Mutations in a minibinder against a Lysobacter DUF3247 protein

The target is a DUF3247 family protein from Lysobacter.

Target sequence: MSRKIEHVHTDPAAIARIQERIEQLPGGAHVSLLMEDGEEIEGIVVVRPSAQLFFGPDGTEGTNARVRLSQPAMYQPESVANTDVWLDRIVLVRRLDPEPQPLPAPGH

Starting binder sequence: SGAVAEEVLRRVDETYEEASRLARSETQRRSLRYYRRKVRDLVEENRGDAEIVLRFLAFLQRTAALIVQ

Every structure and every change in binding described here is computed, not measured.

The first variant makes R30Y+F56V in the starting binder, the initial template. Arg30, on binder helix 2, forms a salt bridge with target Asp97 and hydrogen bonds to the backbone of Asp97 and Pro98. Phe56, on helix 3, rests against target Met74 and Tyr75. Under these mutations, the predicted interface becomes much weaker. No reliable pose emerges, and either the lost charge or the lost ring could be responsible.

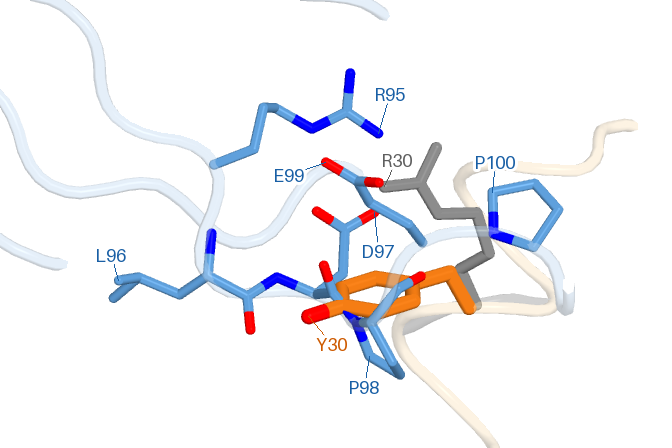
R30Y, overlaid on the template's pose, beside target Arg95 to Pro100, with the old side chain gray, the new one orange and target residues blue. These views use one predicted model apiece and draw its polar contacts as dashes; some don't hold up in repeat predictions, and the text doesn't count them.

I52Y+L66M alters opposite ends of helix 3, where Ile52 touches target Tyr75 and Leu66 meets target Ser70 and Pro72. The prediction is for greatly weakened binding relative to the template. The binder's placement is uncertain, so contacts cannot show which mutation matters.

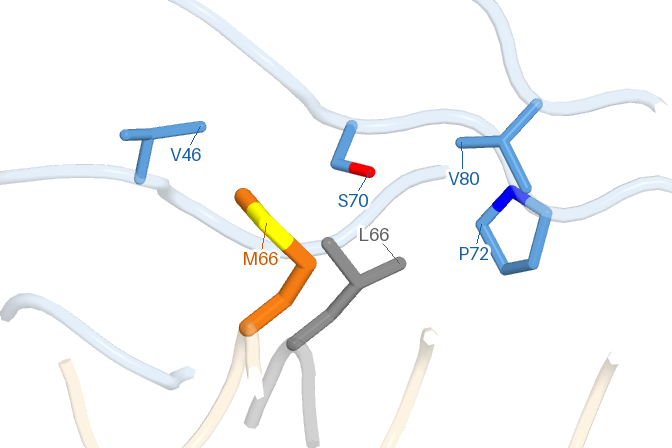
L66M with target Val46, Ser70, Pro72 and Val80.

Y35T+L66G replaces the same leucine along with binder Tyr35, which hydrogen bonds to target His30 and lies against Ile44. The pair appears highly detrimental to modelled binding. No dependable pose results, but both mutations remove nonpolar surface, and glycine may also loosen the helix.

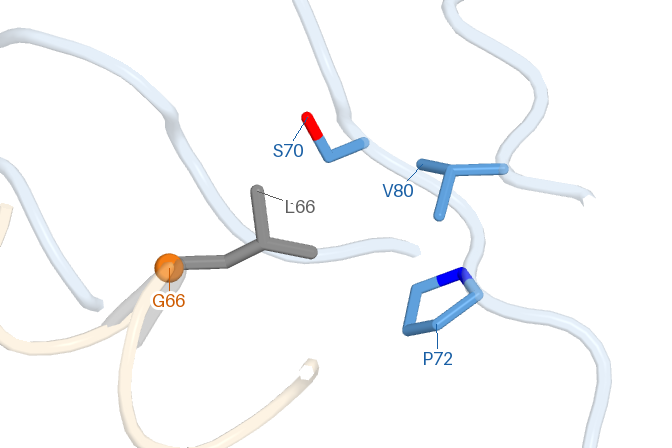
L66G, overlaid on the template's pose, with target Ser70, Pro72 and Val80.

T27Y+A58V enlarges two small binder residues: Thr27, against target Pro26 and Ala29, and Ala58, against target Pro77. It is expected to lower affinity sharply. The complex is not confidently modelled, so crowding at either site is only a possible explanation.

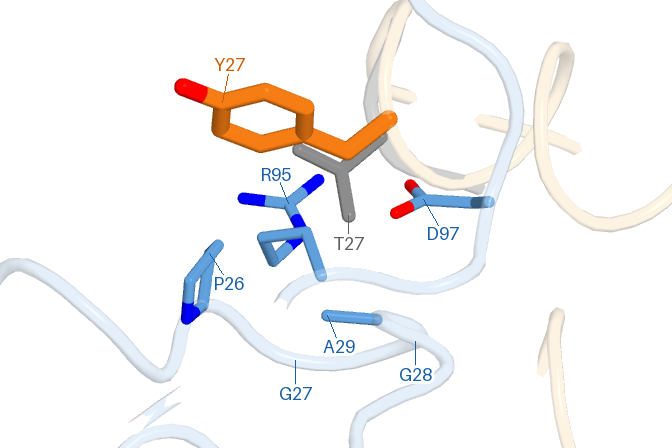
T27Y, overlaid on the template's pose, with target Pro26 to Ala29, Arg95 and Asp97.

R30K+L42I changes two helix 2 residues, the arginine paired with target Asp97 and the leucine touching target Met74. Per the model, it probably lowers affinity a great deal, and no clear binding geometry remains. Charge and hydrophobicity are conserved, which suggests that shape matters at one or both positions.

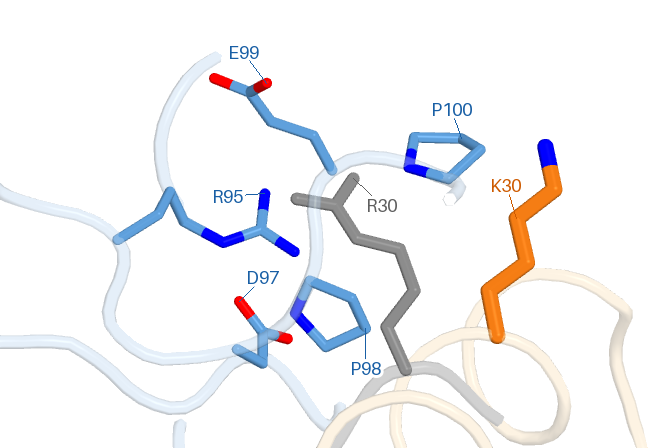
R30K with target Arg95 and Asp97 to Pro100.

I52L moves a branch in the binder side chain that meets target Tyr75. Under this mutation, the predicted interface becomes weaker. The pose is unresolved, though a loss from so small a change hints that isoleucine's shape suits this position.

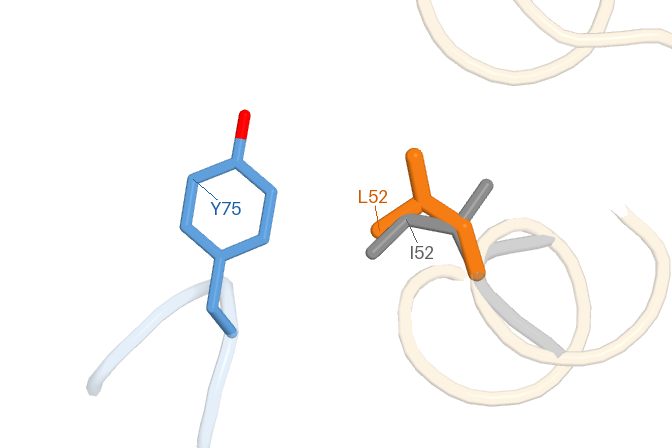
I52L, overlaid on the template's pose, with target Tyr75.

R55K+R62I replaces two arginines on helix 3. Arg55 only grazes target Met74, Tyr75 and Pro77, while Arg62 lies against target Glu78 and Val80. Predicted binding is greatly improved, and this variant becomes the template. Binder Lys55 stays peripheral, whereas Ile62 now sits against target Pro72 and Pro77. A compact hydrophobic group plausibly suits these proline rings better than a long charged one, although neither mutation is tested alone.

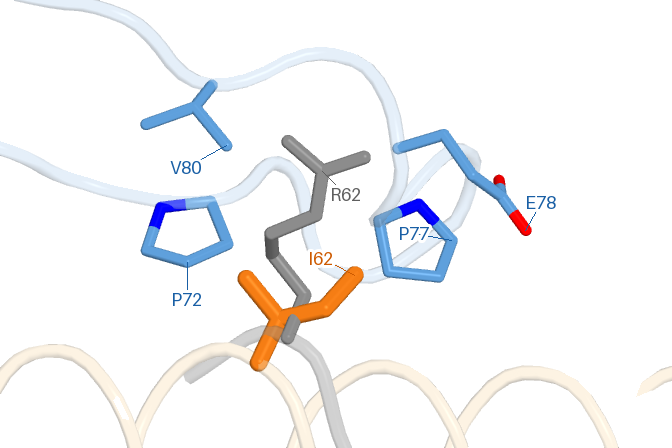
R62I with target Pro72, Pro77, Glu78 and Val80.

R33L changes a helix 2 residue that just brushes target Pro100. It appears detrimental to computed binding. Binder Leu33 reaches target Pro98 and binder Thr63 meets target Pro72, but the binder's Phe59 and Ile62 lose their contacts with target Pro77 and Pro72, respectively. The new packing may not repay the disturbance along helix 3.

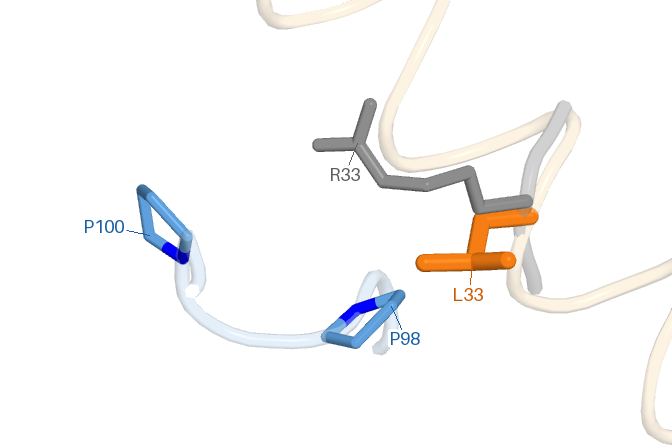
R33L with target Pro98 and Pro100.

I67N puts an amide near the binder's C-terminus, where Ile67 lies against Ile44 on a target strand. It is expected to lower affinity substantially. No trustworthy pose is found, and the likely cost is the loss of a hydrophobic pairing between the two isoleucines.

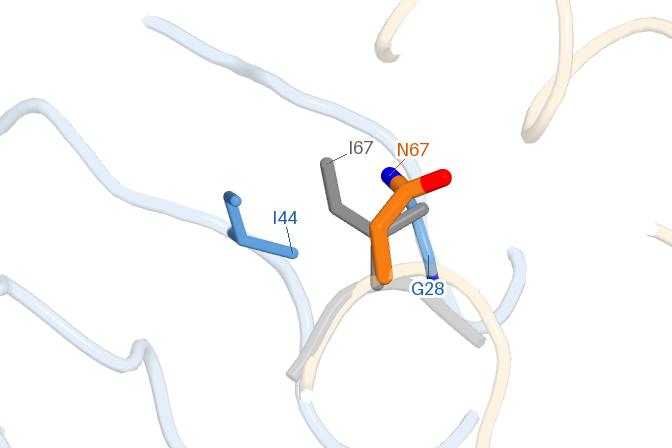
I67N with target Gly28 and Ile44.

S25N+I52F changes binder Ser25, a loop residue in marginal contact with target Gly27, and binder Ile52, beside target Tyr75. Per the model, the pair probably reduces affinity severely. With no settled pose the cause is open, but the result is consistent with a preference for isoleucine at 52.

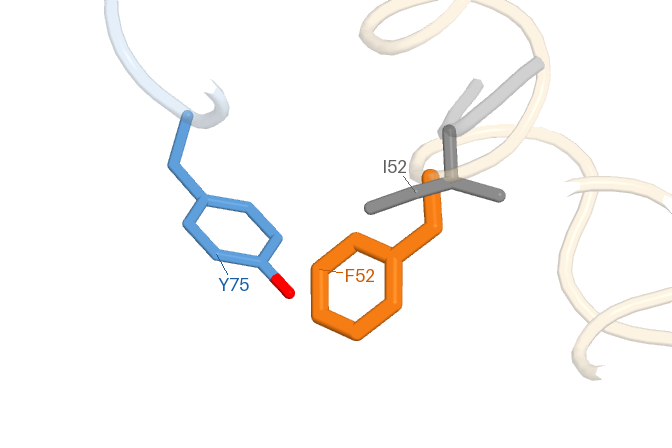
I52F with target Tyr75.

T27D+S31N alters adjacent turns of helix 2. Thr27 contacts target Pro26 and Ala29, and Ser31 hydrogen bonds to the target backbone at Gly28 and His30. Under these mutations, the modelled interface becomes far weaker, and the binder cannot be placed reliably. This close approach to the target backbone may not accommodate a new charge or a longer side chain.

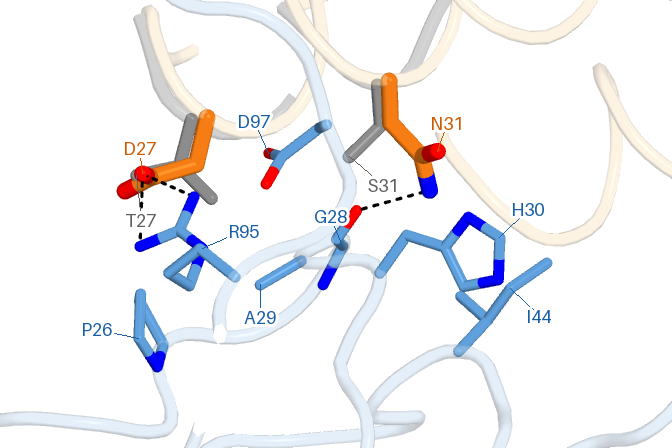
T27D+S31N with target Pro26, Gly28, Ala29, His30, Ile44, Arg95 and Asp97.

I67T places a smaller, still branched side chain at the binder position facing target Ile44. The prediction is for much weaker binding than the template's. Thr67 scarcely reaches target Gly28 and Ile44. Binder Thr63 picks up target Ile44 and Pro72, and binder Leu66 picks up target Val80, while binder Ile62 loses Pro72. Together with I67N, this suggests that position 67 needs nonpolar bulk, which branching alone cannot replace.

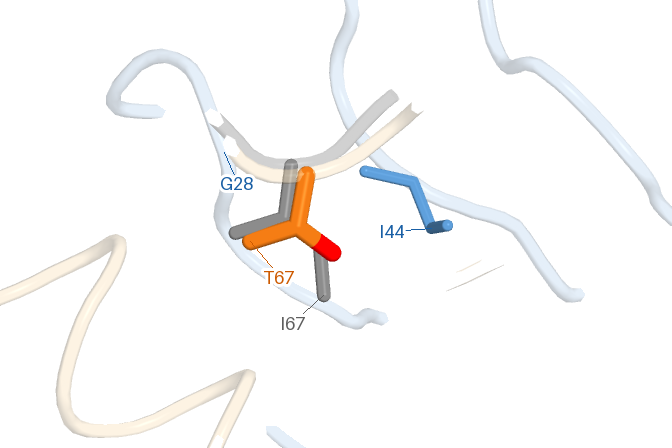
I67T with target Gly28 and Ile44.

S31N+I52L changes the binder serine bonded to the backbone of target Gly28 and His30, and the isoleucine against target Tyr75. It appears strongly detrimental to predicted binding. Binder Asn31 keeps the Gly28 bond and presses against target His30 and Asp97, but the His30 bond is gone. Binder Leu52 still touches Tyr75. Elsewhere in the binder, Arg30 loses its bond to target Pro98 and Phe59 leaves target Pro77. Since I52L alone cost less on an earlier template, asparagine probably adds to the damage by disturbing a close fit.

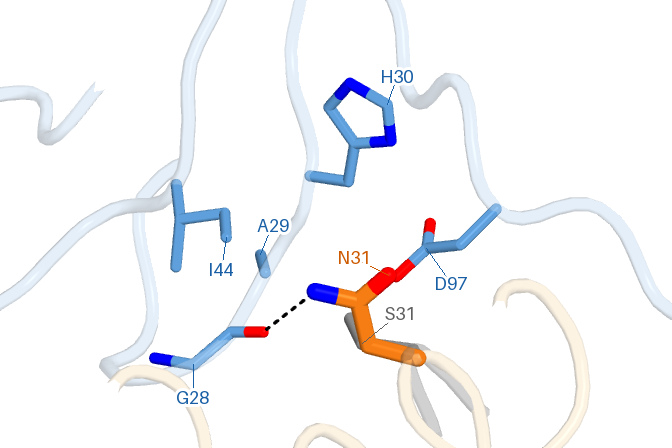
S31N with target Gly28, Ala29, His30, Ile44 and Asp97.

Y35F+F59Y removes a hydroxyl from one binder ring and adds one to another. Tyr35 hydrogen bonds to target His30 and touches Ile44, and Phe59 lies along the target loop containing Pro72, Ala73, Met74 and Pro77. The pair is expected to raise affinity and is carried into the template. Binder Phe35 keeps its packing without the hydrogen bond, Tyr59 covers the same loop, and Lys38 loses contact with target Met74. The bond to His30 thus seems dispensable, but the contacts do not explain the gain or assign it to either mutation.

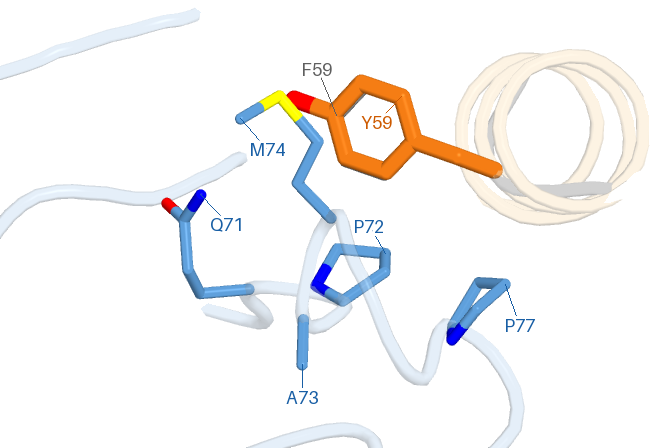
F59Y with target Gln71 to Met74 and Pro77.

Y34R+F56L replaces binder Tyr34, which lies across target His30, Asp97 and Pro98, and binder Phe56, against target Met74 and Tyr75. Per the model, affinity probably falls steeply. No convincing pose remains. Both variants that replace Phe56 fare badly, hinting that its ring matters, but each carries a second mutation.

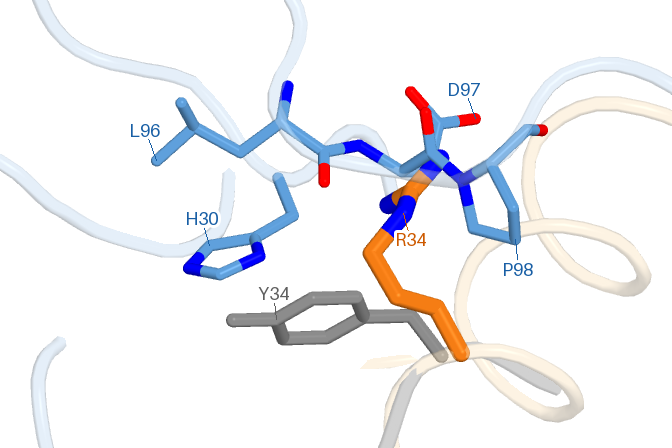
Y34R, overlaid on the template's pose, with target His30, Leu96, Asp97 and Pro98.

R30S+L42Y shortens binder Arg30, which pairs with target Asp97 but also lies near the positive target Arg95, and enlarges binder Leu42 beside target Met74. The predicted interface becomes neither clearly stronger nor weaker, and the template is retained. Binder Ser30 still bonds to the backbone of target Pro98, and binder Tyr42 still touches Met74. The binder's Lys38 and Ala58 gain contacts with target Met74 and Pro77, respectively, while its Tyr59 loses Pro77 and its Ile62 loses Pro72. The salt bridge therefore seems replaceable here, perhaps because relief of repulsion from Arg95 or the larger residue at 42 compensates.

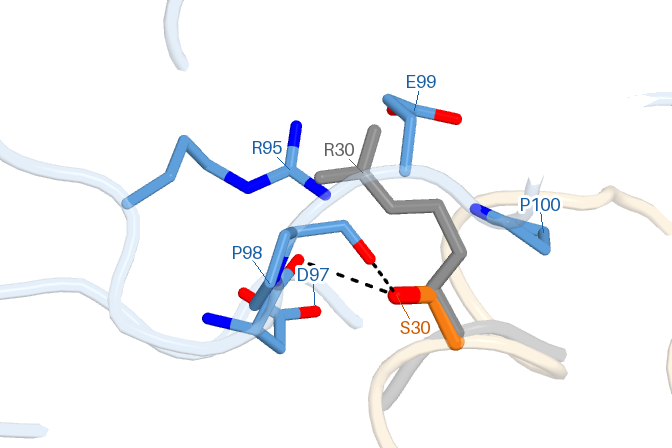
R30S with target Arg95 and Asp97 to Pro100.

L66I reshapes the helix 3 side chain that meets target Ser70 and Pro72. Predicted binding is improved relative to the template, and the mutation is kept. Binder Ile66 retains both contacts and adds target Ile44, while binder Ala58 settles against target Pro77. Branching nearer the backbone probably fills the space between Ile44 and Pro72 more snugly.

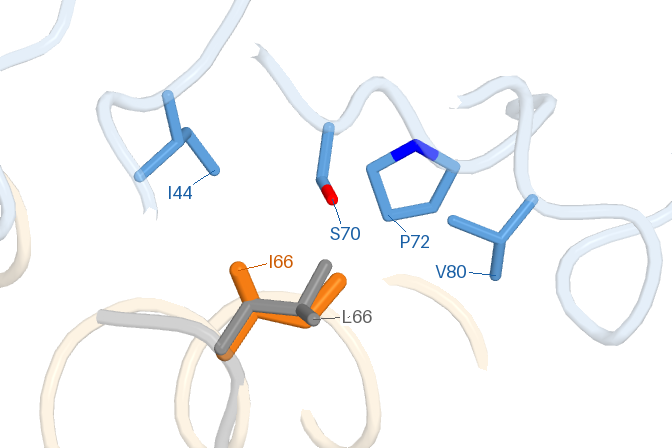
L66I with target Ile44, Ser70, Pro72 and Val80.

The best design overall is this last variant, which carries Y35F+R55K+F59Y+R62I+L66I. It is predicted to bind far better than the starting binder, with a confidently modelled interface.

Final binder sequence: SGAVAEEVLRRVDETYEEASRLARSETQRRSLRYFRRKVRDLVEENRGDAEIVLKFLAYLQITAAIIVQ

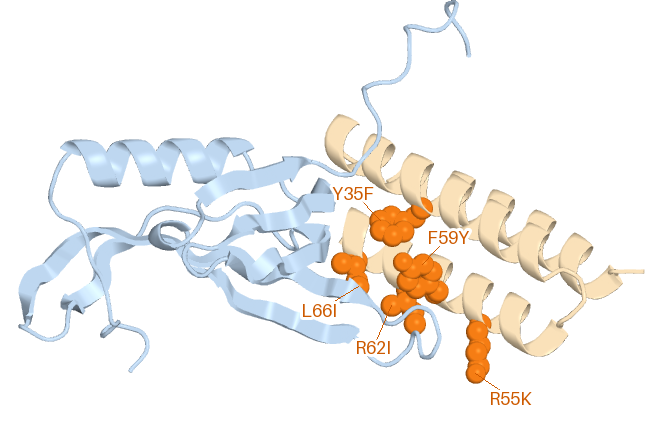
The final complex, with the target pale blue, the binder pale orange and the side chains that differ from the start as orange spheres.

The predictions favor a binder whose helix 3 presents a closely fitted, largely nonpolar face to target Ile44 and the loop from Pro72 to Pro77. That face has isoleucine at 62 against the target's prolines, isoleucines at 66 and 67 against target Ile44, and another at 52 against target Tyr75. Aromatic rings at binder positions 56 and 59 cover the loop around target Met74, flanked by Ala58 and, from helix 2, Leu42.

Along the rest of helix 2, the favored design has rings at 34 and 35 beside target His30, a small uncharged residue at 27, and serine at 31 to bond with the target backbone. Arginine serves at 30, though serine is tolerated alongside L42Y. These helix 2 preferences come from paired mutations and are correspondingly tentative. The predictions argue against polar residues at 67, leucine at 33 or 52 and, less directly, enlarging 27 or 31 or removing the interface rings. Even exchanging leucine and isoleucine shifts predicted binding, so side-chain shape deserves as much attention as hydrophobicity.